# Side-chain replacements in a minibinder against a DUF2267 domain-containing protein

The target was a DUF2267 domain-containing protein.

Target sequence: MPPTHPPDFEHSIHSANIWLKAVSEALDTEDRHLAHRILRTWLHTFRDRLTVDVTANFAAQLPELVRGAYYDGWDPSVVPVKYDRQGYIDRFVQEAKVTAEDVPRIAAAVTTVVREHVSPGHLEAALEQLPHDIRALLLQPAA

Starting binder sequence: MSEELLEKIIEYAKELAKKINKEFEKHGKDVHIDPRDFELDFIFQFYLDGDDEDEIIEYLKKYR

All structures were computer models, and the effects on binding were predicted from their interfaces rather than measured.

## 1. Candidate L60I

L60I left predicted affinity essentially unchanged, so the starting design remained the baseline. In binder helix 3, L60 had no consistent target contact, whereas I60 lay against target F9, and nearby binder I57 reached target I13. Binder F44 lost contact with target A16 and H36, which may have offset these additions.

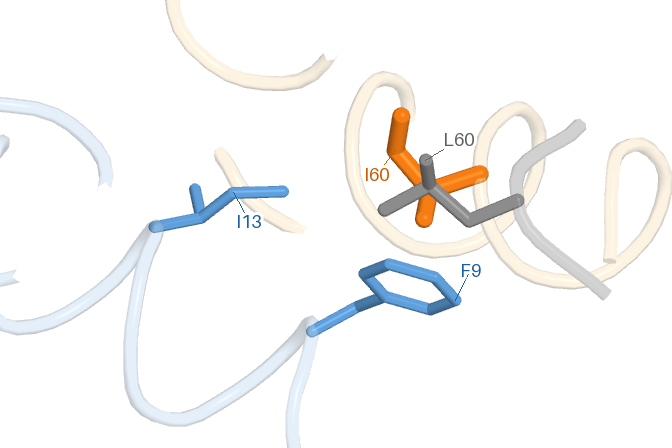
L60I beside target F9 and I13, with the old side chain in gray, the new one in orange and target residues in blue. Here and below, any dashes link polar atoms that lie close in one sampled model; the text follows the consensus of the predictions, so the two can differ.

## 2. Candidate F24E + F42M

F24E + F42M produced a large predicted loss. Binder F24, in helix 1, had nestled among target V52, A56, Y71 and W74, while F42, in helix 2, only grazed target D72. The candidate could not be placed reliably on the target. Putting a carboxylate in a hydrophobic patch was the likelier cause, although the replacements were not separated.

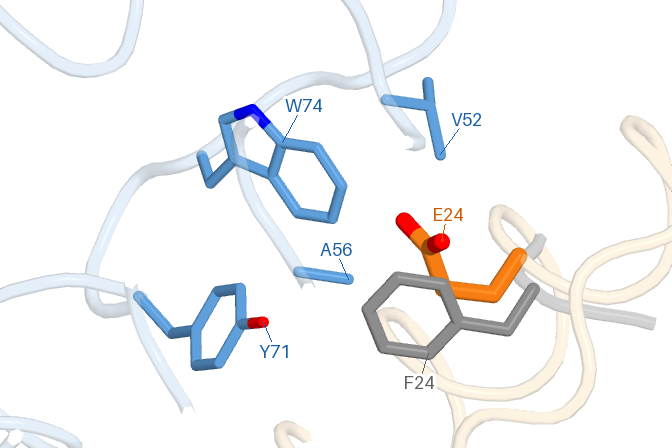
F24E overlaid on the baseline pose, with target V52, A56, Y71 and W74.

## 3. Candidate K29F + D49E

The K29F + D49E candidate was predicted to bind more weakly. Binder K29, in the loop after helix 1, had contacted target D53 and A56 and hydrogen-bonded to N57, while binder D49, in helix 2, had rested against target H33. The new binding mode was uncertain, so the loss could not be assigned to either replacement.

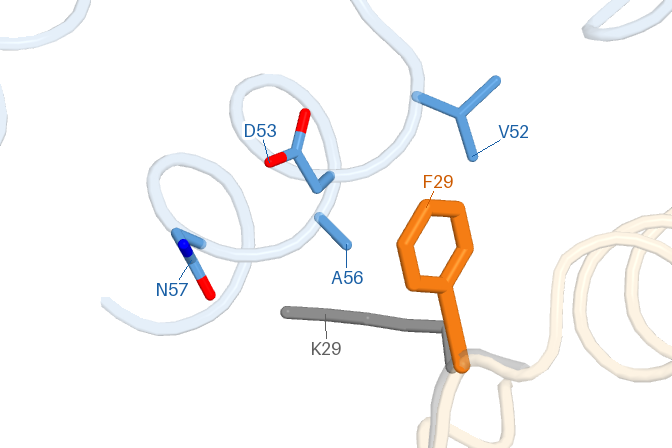
K29F with target V52, D53, A56 and N57.

## 4. Candidate F38K

With F38K, predicted affinity fell sharply. The ring of binder F38, in helix 2, had covered target G68 and Y71, and no dependable arrangement emerged for the lysine variant. A charged amine may have been costly to bury against this surface.

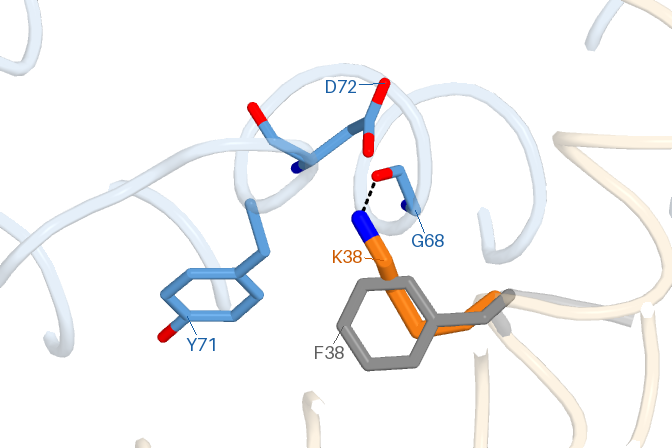
F38K with target G68, Y71 and D72.

## 5. Candidate L16Y

L16Y was predicted to destabilize the complex. Binder L16, in helix 1, had only skimmed target D72. The tyrosine pressed against that residue and hydrogen-bonded to the target backbone at Y71, G73 and W74. These added contacts did not explain the loss, though accommodating a larger, more polar side chain may have cost more than the bonds returned.

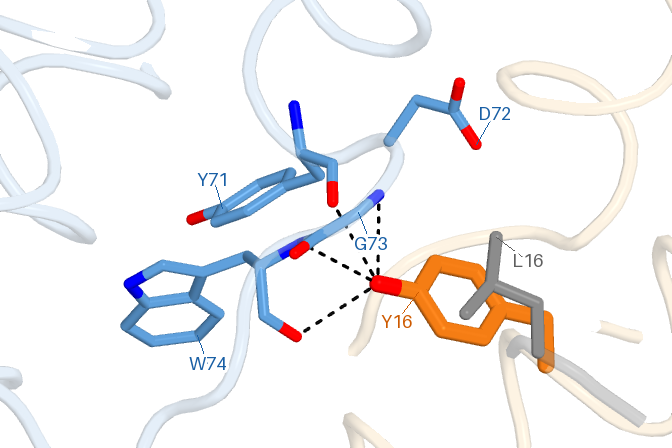
L16Y with target Y71, D72, G73 and W74.

## 6. Candidate D51W

A large predicted loss followed D51W. Binder D51, in the loop between helices 2 and 3, had no persistent target contact, and the candidate's position on the target was unresolved. The contacts therefore offered no explanation, leaving a disturbance of the loop as one possibility.

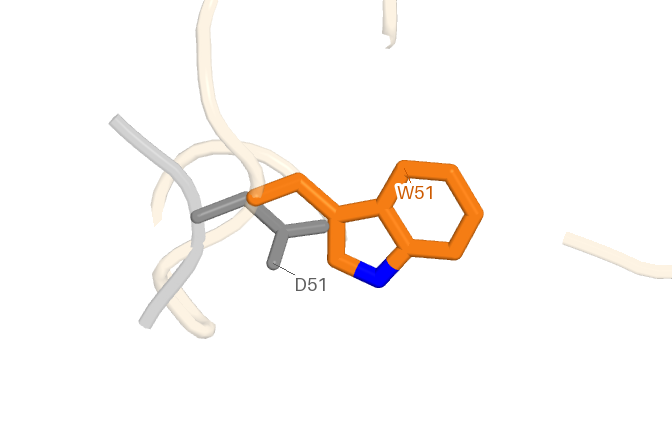
D51W, with no target residue near enough to show.

## 7. Candidate F24K + Y47H

F24K + Y47H lowered predicted affinity substantially and yielded no trustworthy model of the complex. Binder Y47, in helix 2, had lacked a regular target partner, whereas binder F24 had occupied the patch formed by target V52, A56, Y71 and W74. Alongside candidate 2, this suggested that the patch disfavored either charge, though each candidate carried a second replacement.

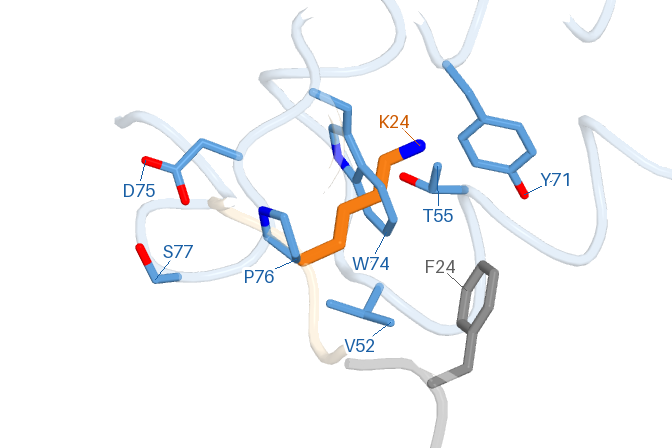
F24K overlaid on the baseline pose, with target residues including V52, Y71 and W74.

## 8. Candidate D41Y + D54E

The D41Y + D54E candidate was predicted to bind more tightly and became the baseline. Binder D41, in helix 2, had touched target G68 and A69 and formed a salt bridge with R40, but sat near the like charge of D72. The tyrosine hydrogen-bonded to target H36 and R40 and lay against H36, L65, G68, A69 and D72.

Relief of repulsion and fuller packing, with a polar link to target R40 preserved, plausibly explained the gain. Binder position 54, in helix 3, had no lasting target contact before or after, but a contribution from D54E could not be excluded.

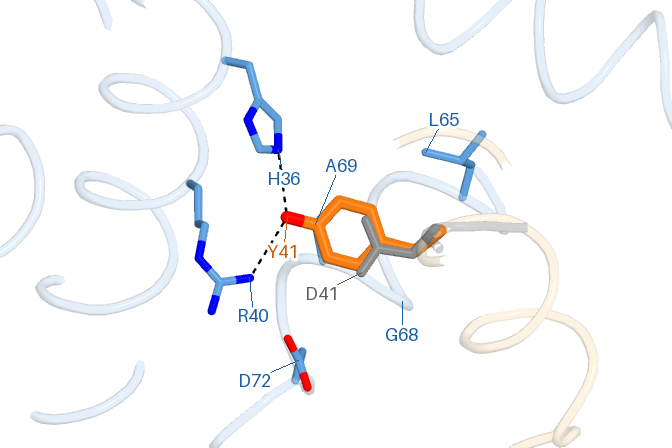
D41Y with target H36, R40, L65, G68, A69 and D72.

## 9. Candidate G28A

On the new baseline, G28A caused a steep fall in predicted affinity. Neither residue engaged the target steadily, and a lost contact between binder Y41 and target L65 seemed too minor to account for the result. The loop after helix 1 may have required backbone angles that glycine adopts more readily than alanine.

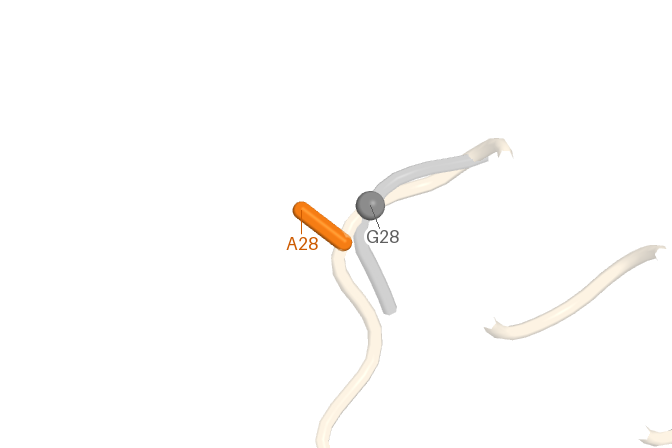
G28A, with no target residue within drawing range.

## 10. Candidate D51W

D51W, now in the presence of D41Y + D54E, again gave a large predicted loss. Like the aspartate, the tryptophan found no stable target partner. Farther away, binder R36 lost its salt bridge to target E64, and binder K29 parted from target A56. The bulky loop residue may have altered how the binder sat.

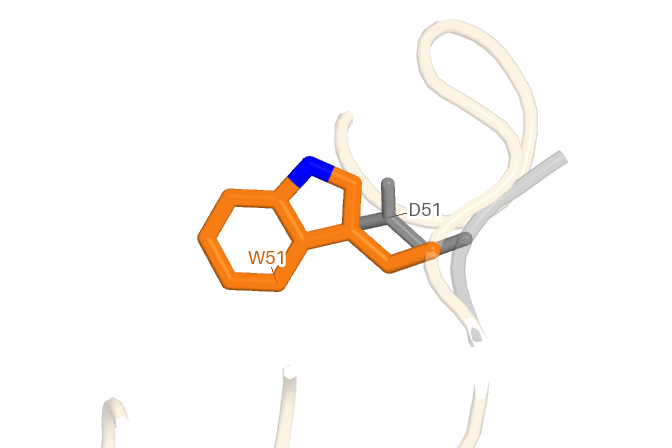
D51W in the D41Y + D54E background, with no target residue near enough to show.

## 11. Candidate D49G

Predicted affinity fell with D49G. In the baseline, binder D49 leaned on target H33 and hydrogen-bonded to it, whereas glycine scarcely reached it. Losing that interaction probably contributed, and glycine may also have loosened the end of helix 2.

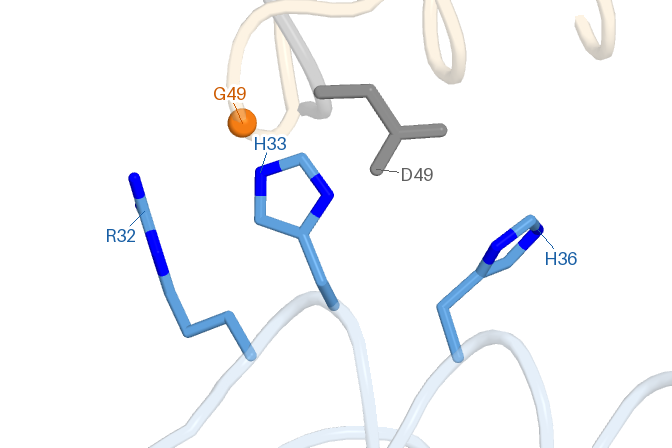
D49G with target R32, H33 and H36.

## 12. Candidate E39D + F42Y

E39D + F42Y, both in helix 2, were together predicted to destabilize the complex. Binder Y42 kept the phenylalanine's contact with target D72 and added a hydrogen bond, while position 39 stayed off the interface. However, binder I20 lost its packing against target Y71, as did binder D37 against target E64 and R67. These losses, or aspartate's poor helix propensity, may have outweighed the new bond.

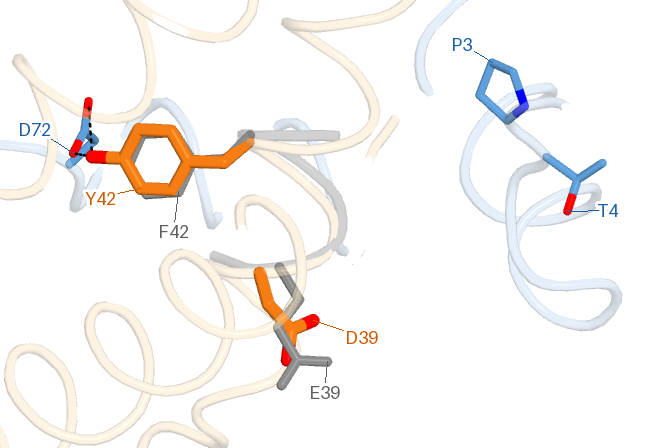
E39D + F42Y with target P3, T4 and D72.

## 13. Candidate L6R + K29L

L6R + K29L made no appreciable difference to predicted affinity and was not retained. Binder position 6, in helix 1, merely brushed target T4 in either form. Binder L29 kept contact with target D53 and gained V52, but gave up A56 and the hydrogen bond to N57. Binder V31 took over the contact with target A56, suggesting a roughly even exchange.

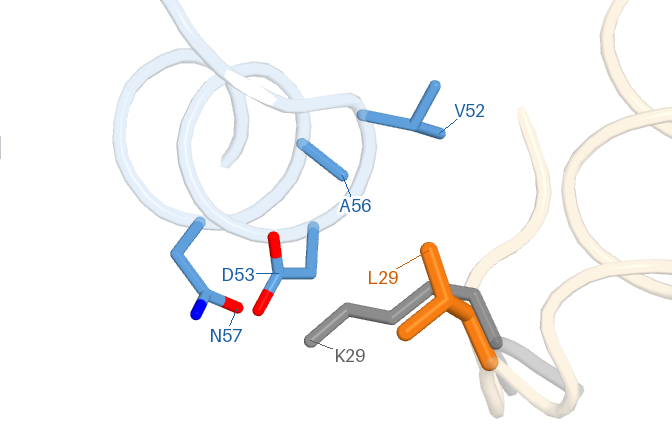
K29L with target V52, D53, A56 and N57.

## 14. Candidate F38Q

Predicted affinity held level with F38Q, and the baseline kept F38. In place of ring packing against target G68 and Y71, glutamine hydrogen-bonded to the G68 backbone and to D72. Unlike the lysine tried earlier, a neutral amide could apparently compensate for the missing ring.

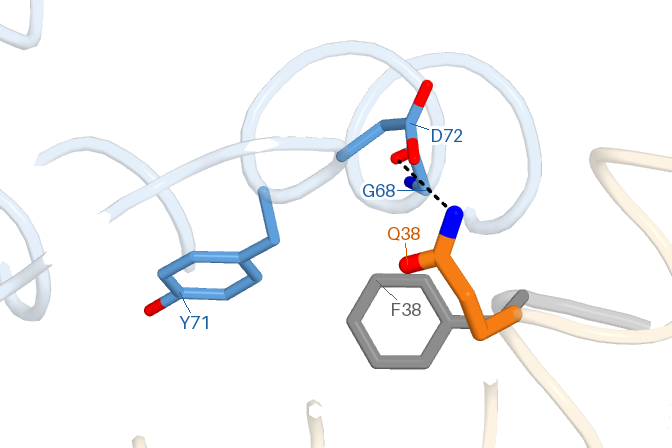
F38Q with target G68, Y71 and D72.

## 15. Candidate D37N + Y41L

The D37N + Y41L candidate was predicted to bind about as tightly as the baseline and was not adopted. In helix 2, binder N37 exchanged a salt bridge with target R67 for a hydrogen bond and removed a like charge near target E64. Binder L41 touched target A69 and D72 but lacked tyrosine's hydrogen bonds to H36 and R40. Reduced repulsion and a new salt bridge from binder D49 to target R32 may have balanced the losses.

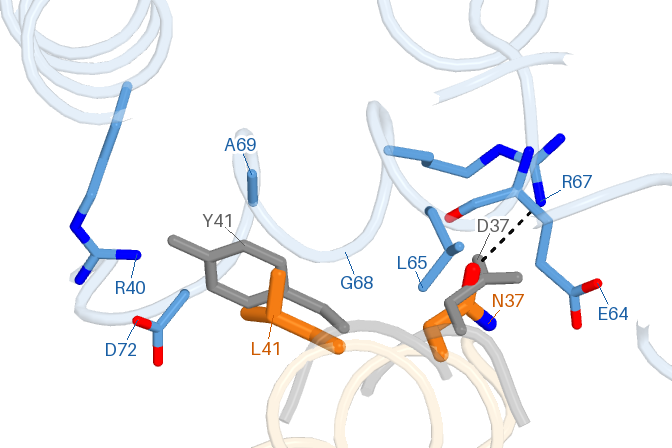
D37N + Y41L with target residues including R40, E64, R67, A69 and D72.

## 16. Candidate K29F + Y41W

K29F + Y41W was predicted to destabilize the complex severely. Binder F29 contacted target V52 and D53 without lysine's hydrogen bond to N57. Binder W41 occupied much the same site as tyrosine but hydrogen-bonded to target D72 instead of H36 and R40. Packing of binder H27 on target V52, and of binder R36 and D37 on target E64, disappeared. Either bulky ring might have displaced its neighbors.

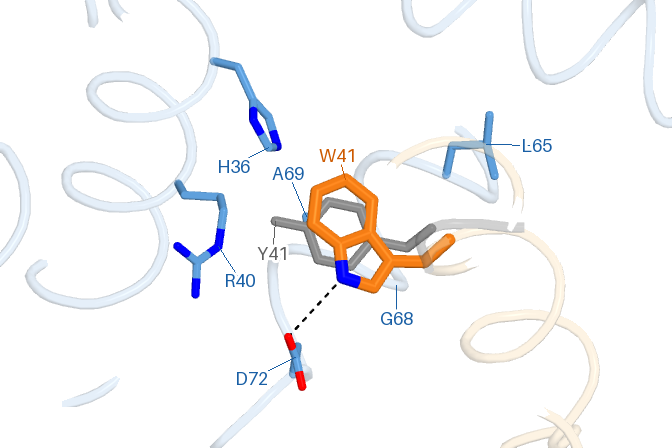
Y41W with target H36, R40, L65, G68, A69 and D72.

## 17. Candidate F24Q

F24Q brought a large predicted loss. Glutamine still reached target V52 and W74 but no longer A56 or Y71, and binder K29 lost its hydrogen bond to target N57. This single replacement indicated that the patch favored a large nonpolar group even over an uncharged polar one, consistent with candidates 2 and 7.

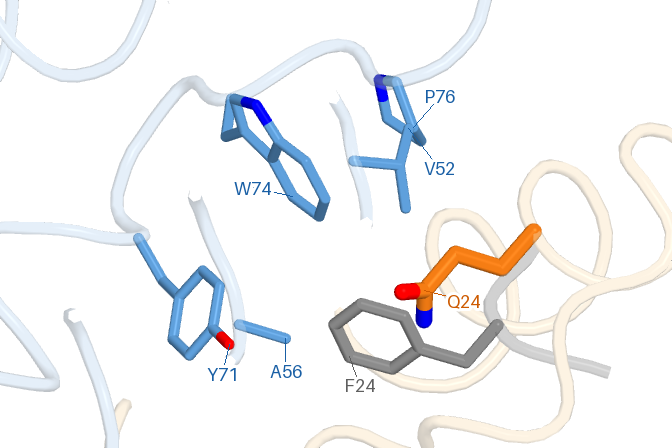
F24Q with target V52, A56, Y71, W74 and P76.

## 18. Candidate D49E

With D49E, predicted affinity rose, and the replacement joined the baseline. Binder D49 had engaged target H33, whereas E49 formed a salt bridge with target R32 while holding H33 through a backbone hydrogen bond. Binder L48 also shifted from target H36 to I13. Glutamate's longer reach and greater helix propensity probably helped. The result cast suspicion on K29F in candidate 3, although the background differed.

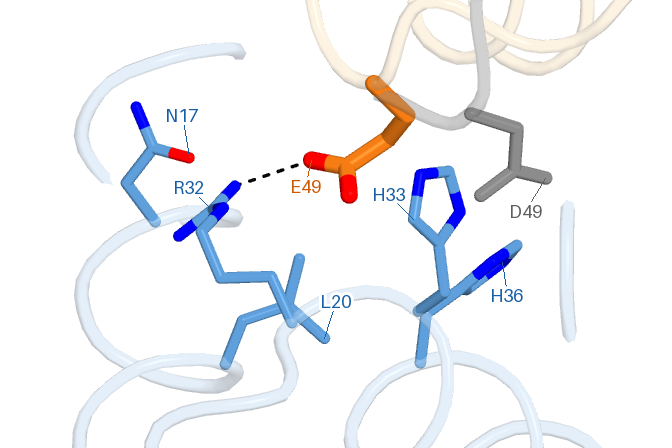
D49E with target N17, L20, R32, H33 and H36.

## 19. Candidate G50L

The G50L candidate was predicted to bind more weakly and was set aside. Binder G50, in the loop after helix 2, had no sustained target contact. Leucine made only glancing contact with target H33, and the salt bridge from binder E49 to target R32 vanished. Glycine may have allowed the turn that positioned its neighbor.

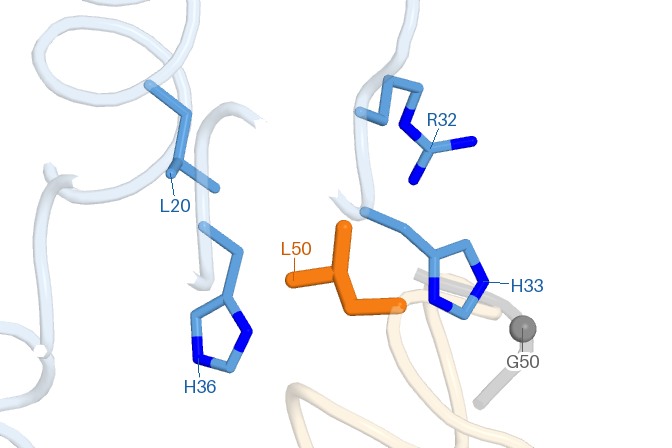
G50L with target L20, R32, H33 and H36, the baseline binder overlaid on the candidate's pose.

## Final design and the target's preferences

The best design carried D41Y + D49E + D54E and was predicted to bind far more tightly than the starting design, with a confidently modelled interface.

Final binder sequence: MSEELLEKIIEYAKELAKKINKEFEKHGKDVHIDPRDFELYFIFQFYLEGDDEEEIIEYLKKYR

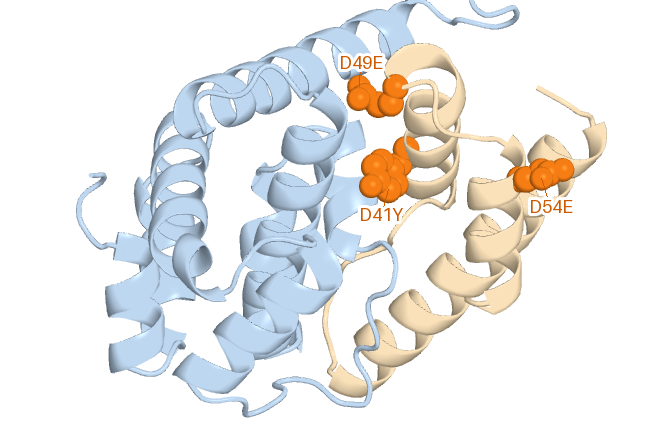
The final complex, with the target in pale blue, the binder in pale orange and the D41Y + D49E + D54E side chains as orange spheres.

The predictions favored a large hydrophobic side chain at binder position 24, where phenylalanine met target V52, A56, Y71 and W74. In helix 2, they favored an uncharged residue at position 41 near target D72: tyrosine, which also bonded to target H36 and R40, or leucine when paired with D37N. Position 49 was best served by glutamate reaching target R32, and position 38 accepted phenylalanine or glutamine over target G68. Binder I20, L40 and F44 supplied further hydrophobic packing, and binder R36 paired with target D8 and E64, but these positions were not varied.

The predictions argued against polar or charged residues at binder position 24, lysine at 38, tyrosine at 16 and glycine at 49. Phenylalanine at 29 and tryptophan at 41 were also suspect, though tested only in paired replacements. Finally, the predictions favored keeping the binder's loop residues G28, G50 and D51, where larger side chains lowered predicted affinity despite little direct contact with the target.